# A nanobody interface on a bacterial acetyltransferase

The surface covered by the nanobody comprised an extended loop, a short run of β-strand and the edges of neighbouring helices, presenting a mixture of hydrophobic side chains and exposed backbone. It belonged to a ribosomal-protein-alanine N-acetyltransferase from Bacteroidota. All structures and binding outcomes described here were computed, and none was tested by experiment.

Target sequence: MNLPPYDKFPEIDSETIILREIQDDDIKDVVEISFYDAMPALTVENAKEMQDRINLDYQNGSSIHWGIANKQTNQIMGTLGYYRGFDHGIGELGCVLKSEFYGKGFMTTAMKLAAEFGINYMVLQK

Starting nanobody sequence: EVQLVESGGGLVQAGGSLRLSCVASGITVSIAFLAWYRQPPGNERDWVATIAGVFIGYADSVKGRFTVSRDNAKNTLYLQMNSLEPEDTATYYCWDNFNRIWGQGTLVTVSS

Co-folded model of the target and the binder:
């Protein structure tokens, strides 16, 4: 398997969205969808702490999380990632969108892109 | 207007069970990001459980004893609490993470 961390954070494009690294600038815009270990962020400070923990998990090879950004505006619309390690070659993928972006195909597209990355690049069994 | 109304609290003996309800209006529970918190007497609110899409998670102190679920037809979030302990005594709150709204809370008292 080819597990995180990587030399460069893997960005994944489609026609409508880009899966990219969440930056400090994004934190204020993602509080409503930020969580760590299922616990939601209640403040911007919580969201930043949670993103720092997520980034540490990436560096330790136990997760990878993307922001789901609108390709034209670069606005974060949601988050998606493998969040429970890769024991036994199994990756579990989770996705959350801001409520205004549901029903437009963004989740389906994002999940397909990340699943293909998991199978083809990380060489997950499942 | 978004509203969350908790119910189902009460007095129960240790080892007992309760099911809490959170009836939502102004949102659709099936696509919402919802959580249960609790505030023990004299303490801060503690996270209990989350349900967001297909994603479900629990605080370590309640794993295996509590189950979060929802009924989309009734637009209601549930917390099934089993094997209750005196330490579970608290006011339980429903939280809508997208809208940043708390419910009014429902009191659960677990006696020994």
């Amino acid at each position: 398997m080819n597990l995180p961390p990587y030399d460069k954070f893997p960005e994944i494009d489609s026609e409508t969205i880009i899966l990219r690294e969440i930056q400090d600038d994004d934190i204020k815009d993602v509080v409503e969808i930020s969580f760590y270990d299922a616990m939601p962020a209640l403040t911007v400070e919580n969201a930043k702490e949670m993103q720092d923990r997520i980034n540490l998990d990436y560096q330790n090879g136990s997760s990878i999380h993307w922001g789901i950004a609108n390709k034209q505006t670069n606005q974060i619309m949601g988050t998606l990632g493998y969040y429970r390690g890769f024991d036994h070659g199994i990756g579990e993928l989770g996705c959350v969108l801001k409520s205004e972006f549901y029903g437009k195909g963004f989740m389906t597209t994002a999940m397909k892109l990340a699943a293909e990355f998991g199978i083809n690049y990380m060489v997950l069994q499942k | 207007e978004v509203q969350l109304v908790e119910s189902g609290g009460g007095l129960v003996q240790a080892g007992g069970s309760l099911r809490l309800s959170c009836v939502a209006s102004g949102i659709t529970v099936s696509i919402a990001f919802l959580a249960w918190y609790r505030q023990p007497p004299g303490n801060e609110r503690d996270w209990v459980a989350t349900i967001a899409g297909v994603f479900i998670g629990y605080a370590d102190s309640v794993k295996g004893r509590f189950t979060v679920s929802r009924d989309n037809a009734k637009n209601t979030l549930y917390l099934q609490m089993n094997s209750l302990e005196p330490e579970d005594t608290a006011t339980y709150y429903c939280w809508d993470n997208f809208n940043r709204i708390w419910g009014q809370g429902t009191l659960v008292t677990v006696s020994s």

Residues were numbered sequentially along each chain, without an antibody numbering scheme. Each variant was made from the best design so far, termed the baseline, and compared with it.

In the starting model, the target's long loop lay against both CDR and framework residues. Binder F33 contacted target I33, F35 and P40, while binder W47 covered target A38, M39 and P40. Binder Y37, W95, R100 and W102 gathered around target L42. Elsewhere, binder F55 rested on target F35, A38 and Y83, and binder I31 on target Y102.

## The loop from target E32 to L42

With T50L and R100W, the complex seemed more loosely bound in the prediction. Binder T50, in CDR2, had packed against target A38 and hydrogen-bonded to its backbone. Binder R100, in CDR3, had bonded to the backbone of target A41 and L42 while lying against L42. Leucine has no side-chain donor, and tryptophan lacks the flexible reach of arginine, so either mutation could have removed a polar anchor. The variant could not be placed reliably, leaving its new contacts unknown.

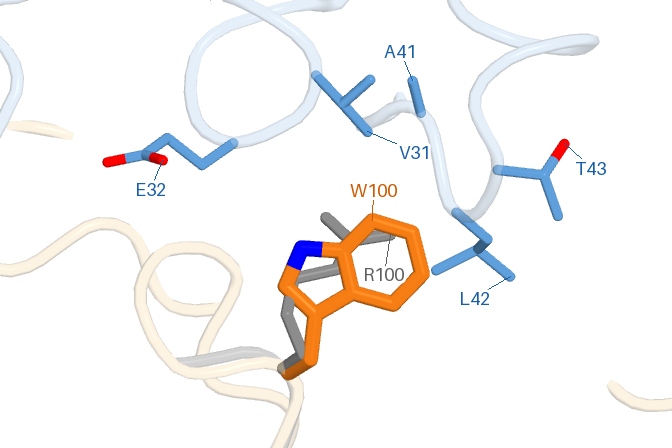
R100W near target A41 and L42, with the variant laid onto the earlier pose and the old side chain in gray, the new one in orange and target residues in blue. Only one of the repeated predictions is pictured each time, with dashes for its possible hydrogen bonds; the discussion ignores those that don't recur across predictions.

Predicted affinity for the R100K variant went down, and its pose was again uncertain. Lysine preserved the positive charge but replaced the broad guanidinium group with a single amine. Charge alone therefore appeared insufficient, perhaps because arginine could better span the backbone carbonyls of target A41 and L42.

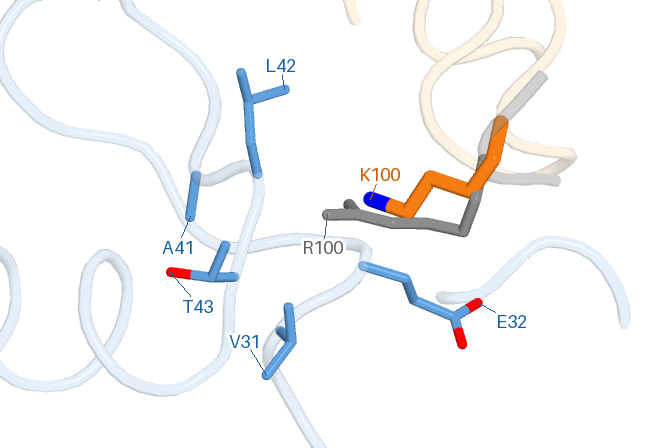
R100K beside target E32, A41 and L42.

The variant carrying T50A and F98W was expected to lose affinity for the target. Alanine removed the hydroxyl with which binder T50 could bond to target A38. Tryptophan enlarged a CDR3 ring that had fitted among target E32, I33, V96 and S99. A missing bond and crowding were both plausible causes, but no dependable structure emerged to distinguish them.

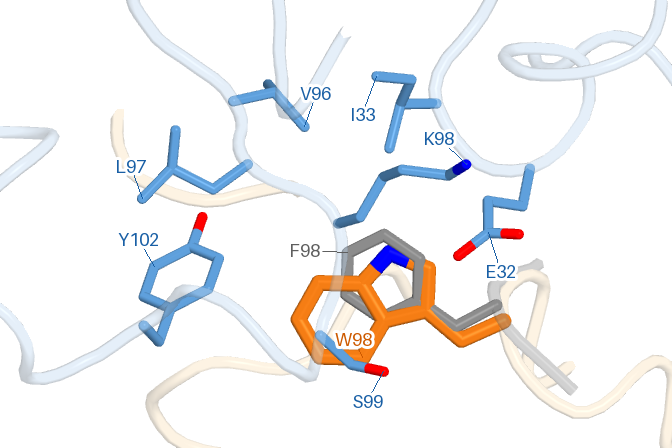
F98W among target E32, I33, V96 and S99.

Following I56R and R100Y, the complex showed impaired binding in the model and had no well-defined pose. Binder I56, in CDR2, had only grazed target R84, and an arginine there would have brought like charges together. Tyrosine at binder position 100 also gave up the guanidinium that had engaged the target loop. Their separate effects could not be determined.

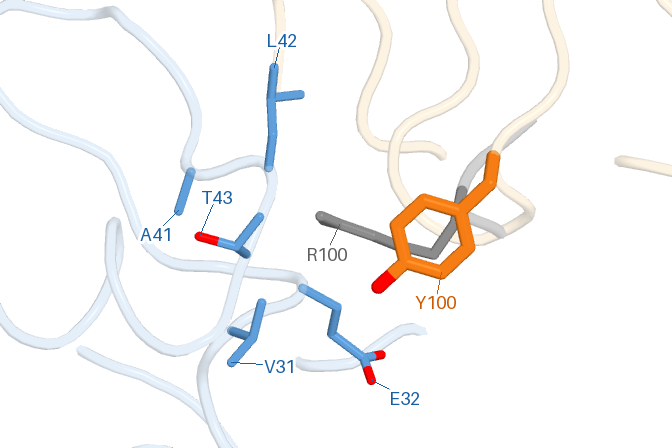
R100Y near target A41, L42 and T43.

Against the same baseline, I56V with R100N was computed to be worse. Valine merely shortened a side chain that made little contact, whereas asparagine was probably too short to reach the target backbone as R100 had. The latter seemed the likelier cause, although the variant's orientation was unresolved. The starting design remained the baseline.

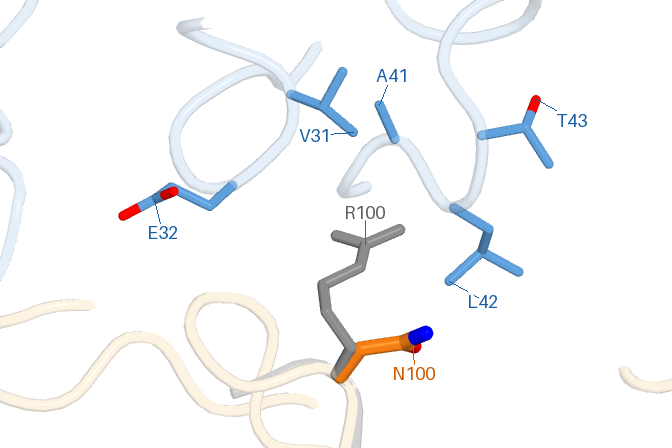
R100N near target A41 and L42, with the variant laid onto the earlier pose.

## CDR2 and the strand around target C95

With I56N, the modelled complex seemed more tightly bound. The marginal contact of isoleucine with target R84 gave way to backbone hydrogen bonding with target Y83 and R84. Nearby, binder V54 paired its backbone with that of target C95 and packed on target M111. Binder F33 also reached target E32, while binder W102 left target L42. A small polar residue at this exposed edge may have allowed CDR2 to settle against the strand, and I56N entered the baseline.

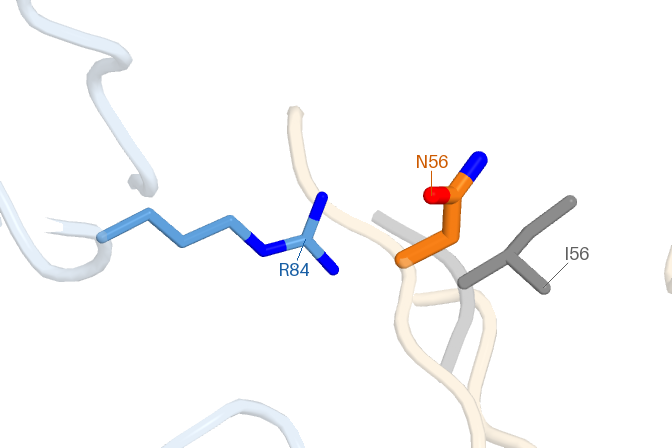
I56N next to target R84.

Predicted affinity for the V54W variant stayed about the same. Like valine, tryptophan formed a backbone hydrogen bond with target C95 and lay against target M107 and M111. The position evidently had room for a large ring, but the extra hydrophobic surface brought no clear benefit, and V54 was retained.

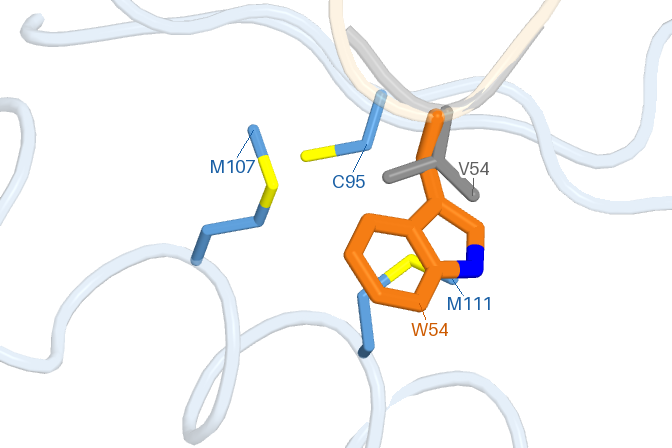
V54W with target C95, M107 and M111.

The R100K variant, now made in the presence of N56, was expected to lose much of its affinity. In the baseline, arginine still bonded to the backbone of target A41 and L42, but with lysine no reliable pose was found. The new CDR2 contacts apparently could not compensate for this change on another part of the interface.

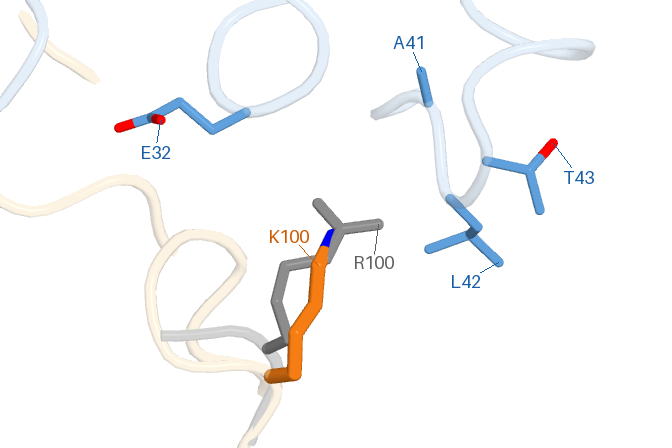
R100K near target E32, A41, L42 and T43.

Following F55L, the complex showed improved binding in the prediction. Binder F55 had contacted target F35, A38 and Y83 as well as the strand residues G94, C95 and V96. Leucine gave up G94 and C95 but kept the rest, and binder F33 gained a contact with target V96. The smaller, more flexible side chain may have filled this hydrophobic site with less strain, so that fit mattered more than the extent of contact. F55L was carried forward.

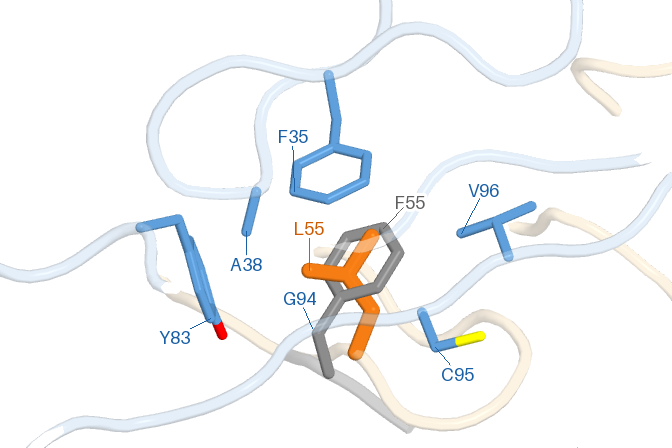
F55L among target F35, A38, Y83 and V96.

The pairing of V54G with W95Y was computed to be better than the baseline. Glycine kept the backbone bond to target C95 while losing the packing on target M111. At binder position 95, in CDR3, tyrosine rested on target L42 as tryptophan had. Binder Y37 lost its contacts with target P40 and L42, and binder N56 its bond to target R84. These losses did not explain the gain, although glycine may have eased the CDR2 backbone conformation. Both mutations were adopted, with their individual contributions unknown.

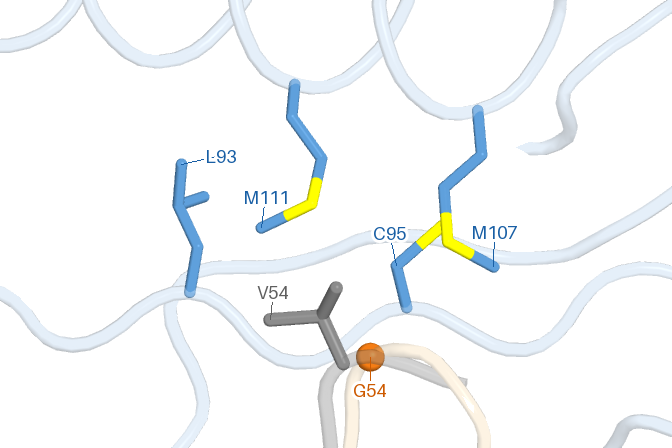
V54G beside target L93, C95, M107 and M111.

With G53S and Y95F, the predicted complex seemed about as tightly bound as before. Serine in CDR2 turned glancing contacts with target Y102 and M107 into closer packing, and phenylalanine stayed on target L42. Binder Y37 regained target L42, while binder I31 lost contact with target S99. The hydroxyl of binder Y95 appeared dispensable, at least in this combination, and neither mutation was kept.

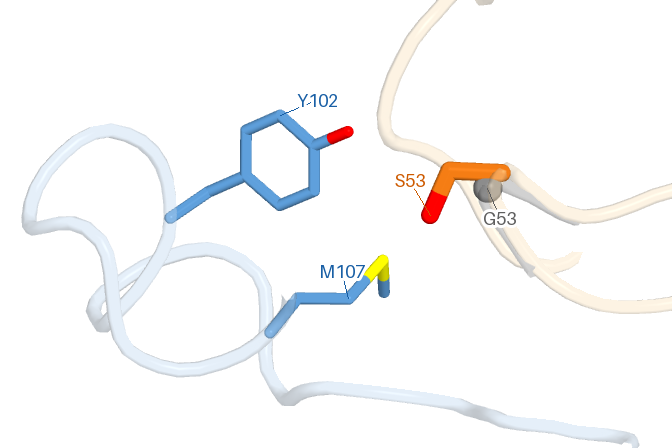
G53S near target Y102 and M107.

Predicted affinity for the variant with G53L and R100L fell sharply. Leucine at binder position 53 added bulk where glycine had scarcely met target Y102 and M107. At position 100 it removed all capacity for side-chain hydrogen bonding to the target loop. No trustworthy pose was obtained, and although the earlier lysine variants cast suspicion on R100L, this pair could not settle the matter.

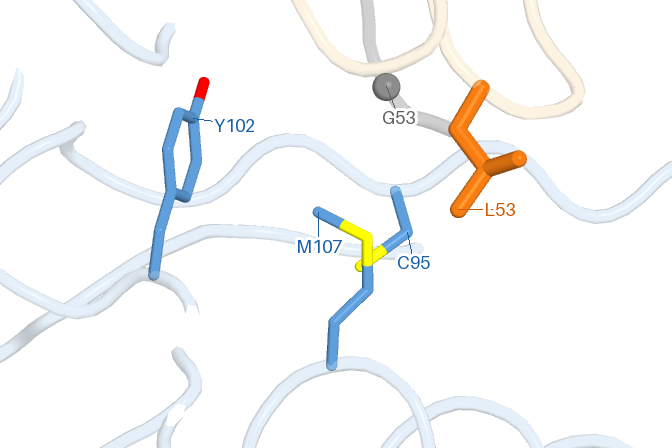
G53L with target C95, Y102 and M107.

## The surface around target E32, P40 and V96

The N97V variant was expected to keep roughly the affinity of the baseline. Binder N97, in CDR3, had hydrogen-bonded to the backbone of target E32 and packed against target P40. Valine lost the bond but packed against both residues, suggesting that a compact hydrophobic contact could offset the polar one. N97 stayed in place.

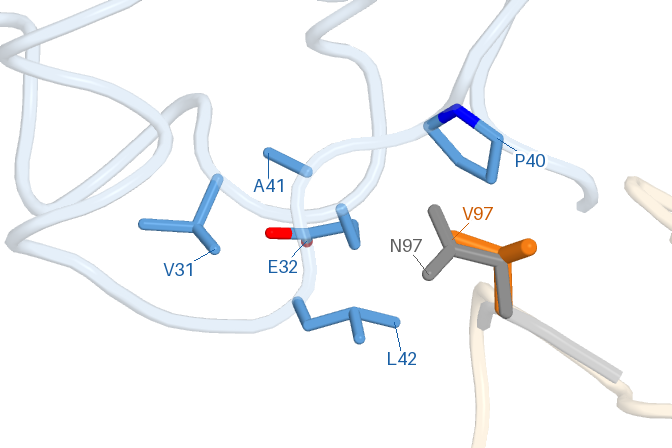
N97V near target E32 and P40.

Following N97I, the complex showed severely impaired binding in the model and could not be positioned with confidence. Since valine had also lacked the side-chain hydrogen bond, its loss was an unlikely explanation by itself. Isoleucine is larger by only one methylene group, which suggested a strict size limit beside target E32 and P40.

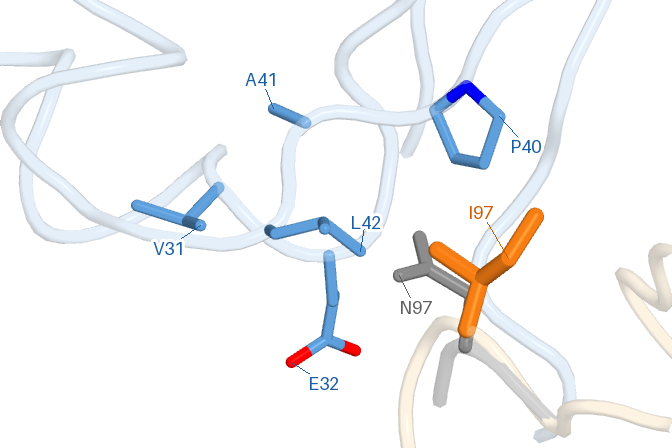
N97I near target E32 and P40, with the variant laid onto the earlier pose.

Relative to the baseline, G53L with F98T was computed to be better. Binder L53 packed on target M107 and M111 and took over the backbone bond to target C95 from binder G54, which now bonded to target Y83. Threonine at binder position 98 only brushed the surface around target E32, V96 and S99, where phenylalanine had packed. Binder I31 shifted from target S99 to M107, binder Y37 regained target L42, and binder L55 left target V96.

Leucine against the methionines offered a plausible source of the gain, but removing the ring may have permitted the rearrangement, so neither mutation could be credited alone. Both joined the baseline. The result also pointed more firmly to R100L as the liability in the earlier G53L variant.

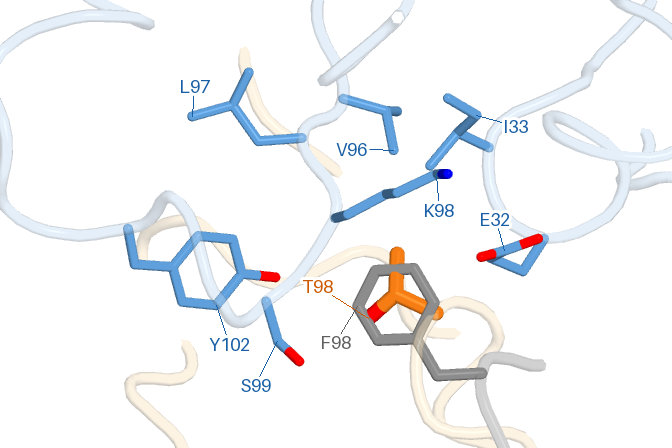
F98T among target E32, I33, V96, S99 and Y102.

With A52V, the modelled complex seemed far more loosely bound. Binder A52, in CDR2, had lain just within reach of target C95 and V96, whereas valine packed against target F35 and V96. However, binder G54 and N56 both lost their backbone bonds to target Y83. Binder F33 also left target E32, against which binder R100 now packed. The branched side chain probably displaced CDR2, gaining local contact at the cost of neighbouring hydrogen bonds, and was not retained.

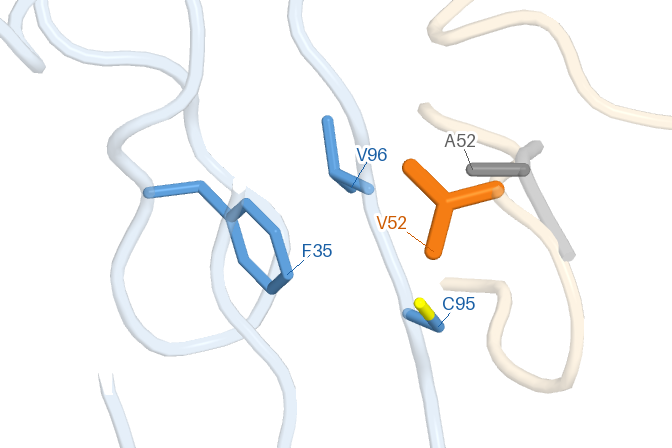
A52V beside target F35, C95 and V96.

Predicted affinity for the variant with F33K and N56Y dropped steeply, and its pose was undetermined. Binder F33, in CDR1, had contacted target E32, I33, F35, P40 and V96, a largely hydrophobic patch poorly suited to burying a lysine. Tyrosine at binder position 56 may separately have disturbed the backbone bonding to target Y83 and R84. Either change could have accounted for the loss.

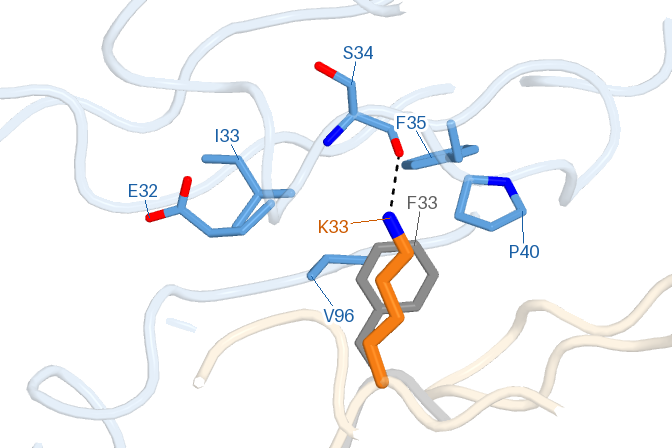
F33K among target E32, I33, F35, P40 and V96.

The variant combining T98Y and R100F was expected to lose affinity. Where threonine had made only light contact, binder Y98 packed along target V96 to S99 and against Y102, hydrogen-bonding to Y102 and to the backbone of target L97. Binder R100, however, had by this stage formed a salt bridge with target E32, which phenylalanine hardly touched. The backbone bond to target C95 moved from binder L53 back to G54, and binder I31 and F33 lost target M107 and I33, respectively. The lost salt bridge or these shifts may have outweighed the tyrosine contacts, and the baseline was unchanged.

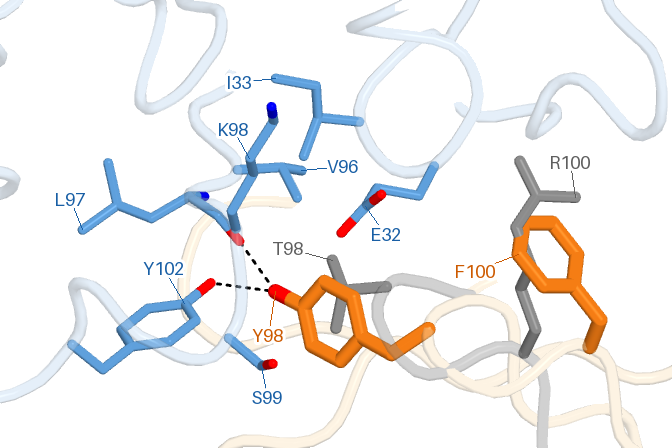
T98Y and R100F with target E32, V96, L97, S99 and Y102.

## The interface as a whole

The best design carried G53L, V54G, F55L, I56N, W95Y and F98T. It was predicted to bind far better than the starting nanobody, and its interface was modelled with confidence.

Final nanobody sequence: EVQLVESGGGLVQAGGSLRLSCVASGITVSIAFLAWYRQPPGNERDWVATIALGLNGYADSVKGRFTVSRDNAKNTLYLQMNSLEPEDTATYYCYDNTNRIWGQGTLVTVSS

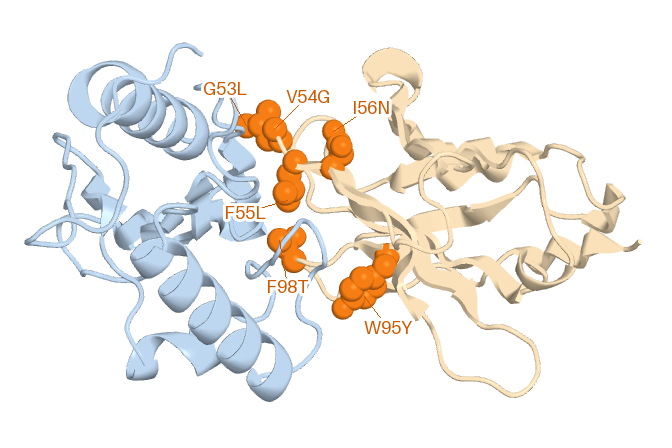
The whole final complex, with the target in pale blue, the binder in pale orange and side chains that differ from the start as orange spheres.

The predictions favored a CDR2 able to lie close to the backbone of target C95, Y83 and R84. At binder position 52 this meant alanine over valine, at 55 leucine over phenylalanine, and at 56 asparagine over isoleucine. Leucine at 53 suited the target's methionines, with glycine beside it at 54, although each was adopted as part of a pair. The same qualification applied to the small threonine at 98.

Along the target loop, the favored design kept aromatic side chains at binder positions 33, 37, 47 and 95 to cover the hydrophobic residues from target I33 to L42. It also kept binder T50 bonded to target A38, and a compact residue at 97, where asparagine or valine served. Arginine was preferred at 100, whether it met the loop backbone or target E32: every variant replacing it fared worse, although only lysine was tested alone. The changes to avoid, according to these predictions, were the loss of that arginine and added bulk at binder positions 52 and 97, with a charge at 33 also suspect.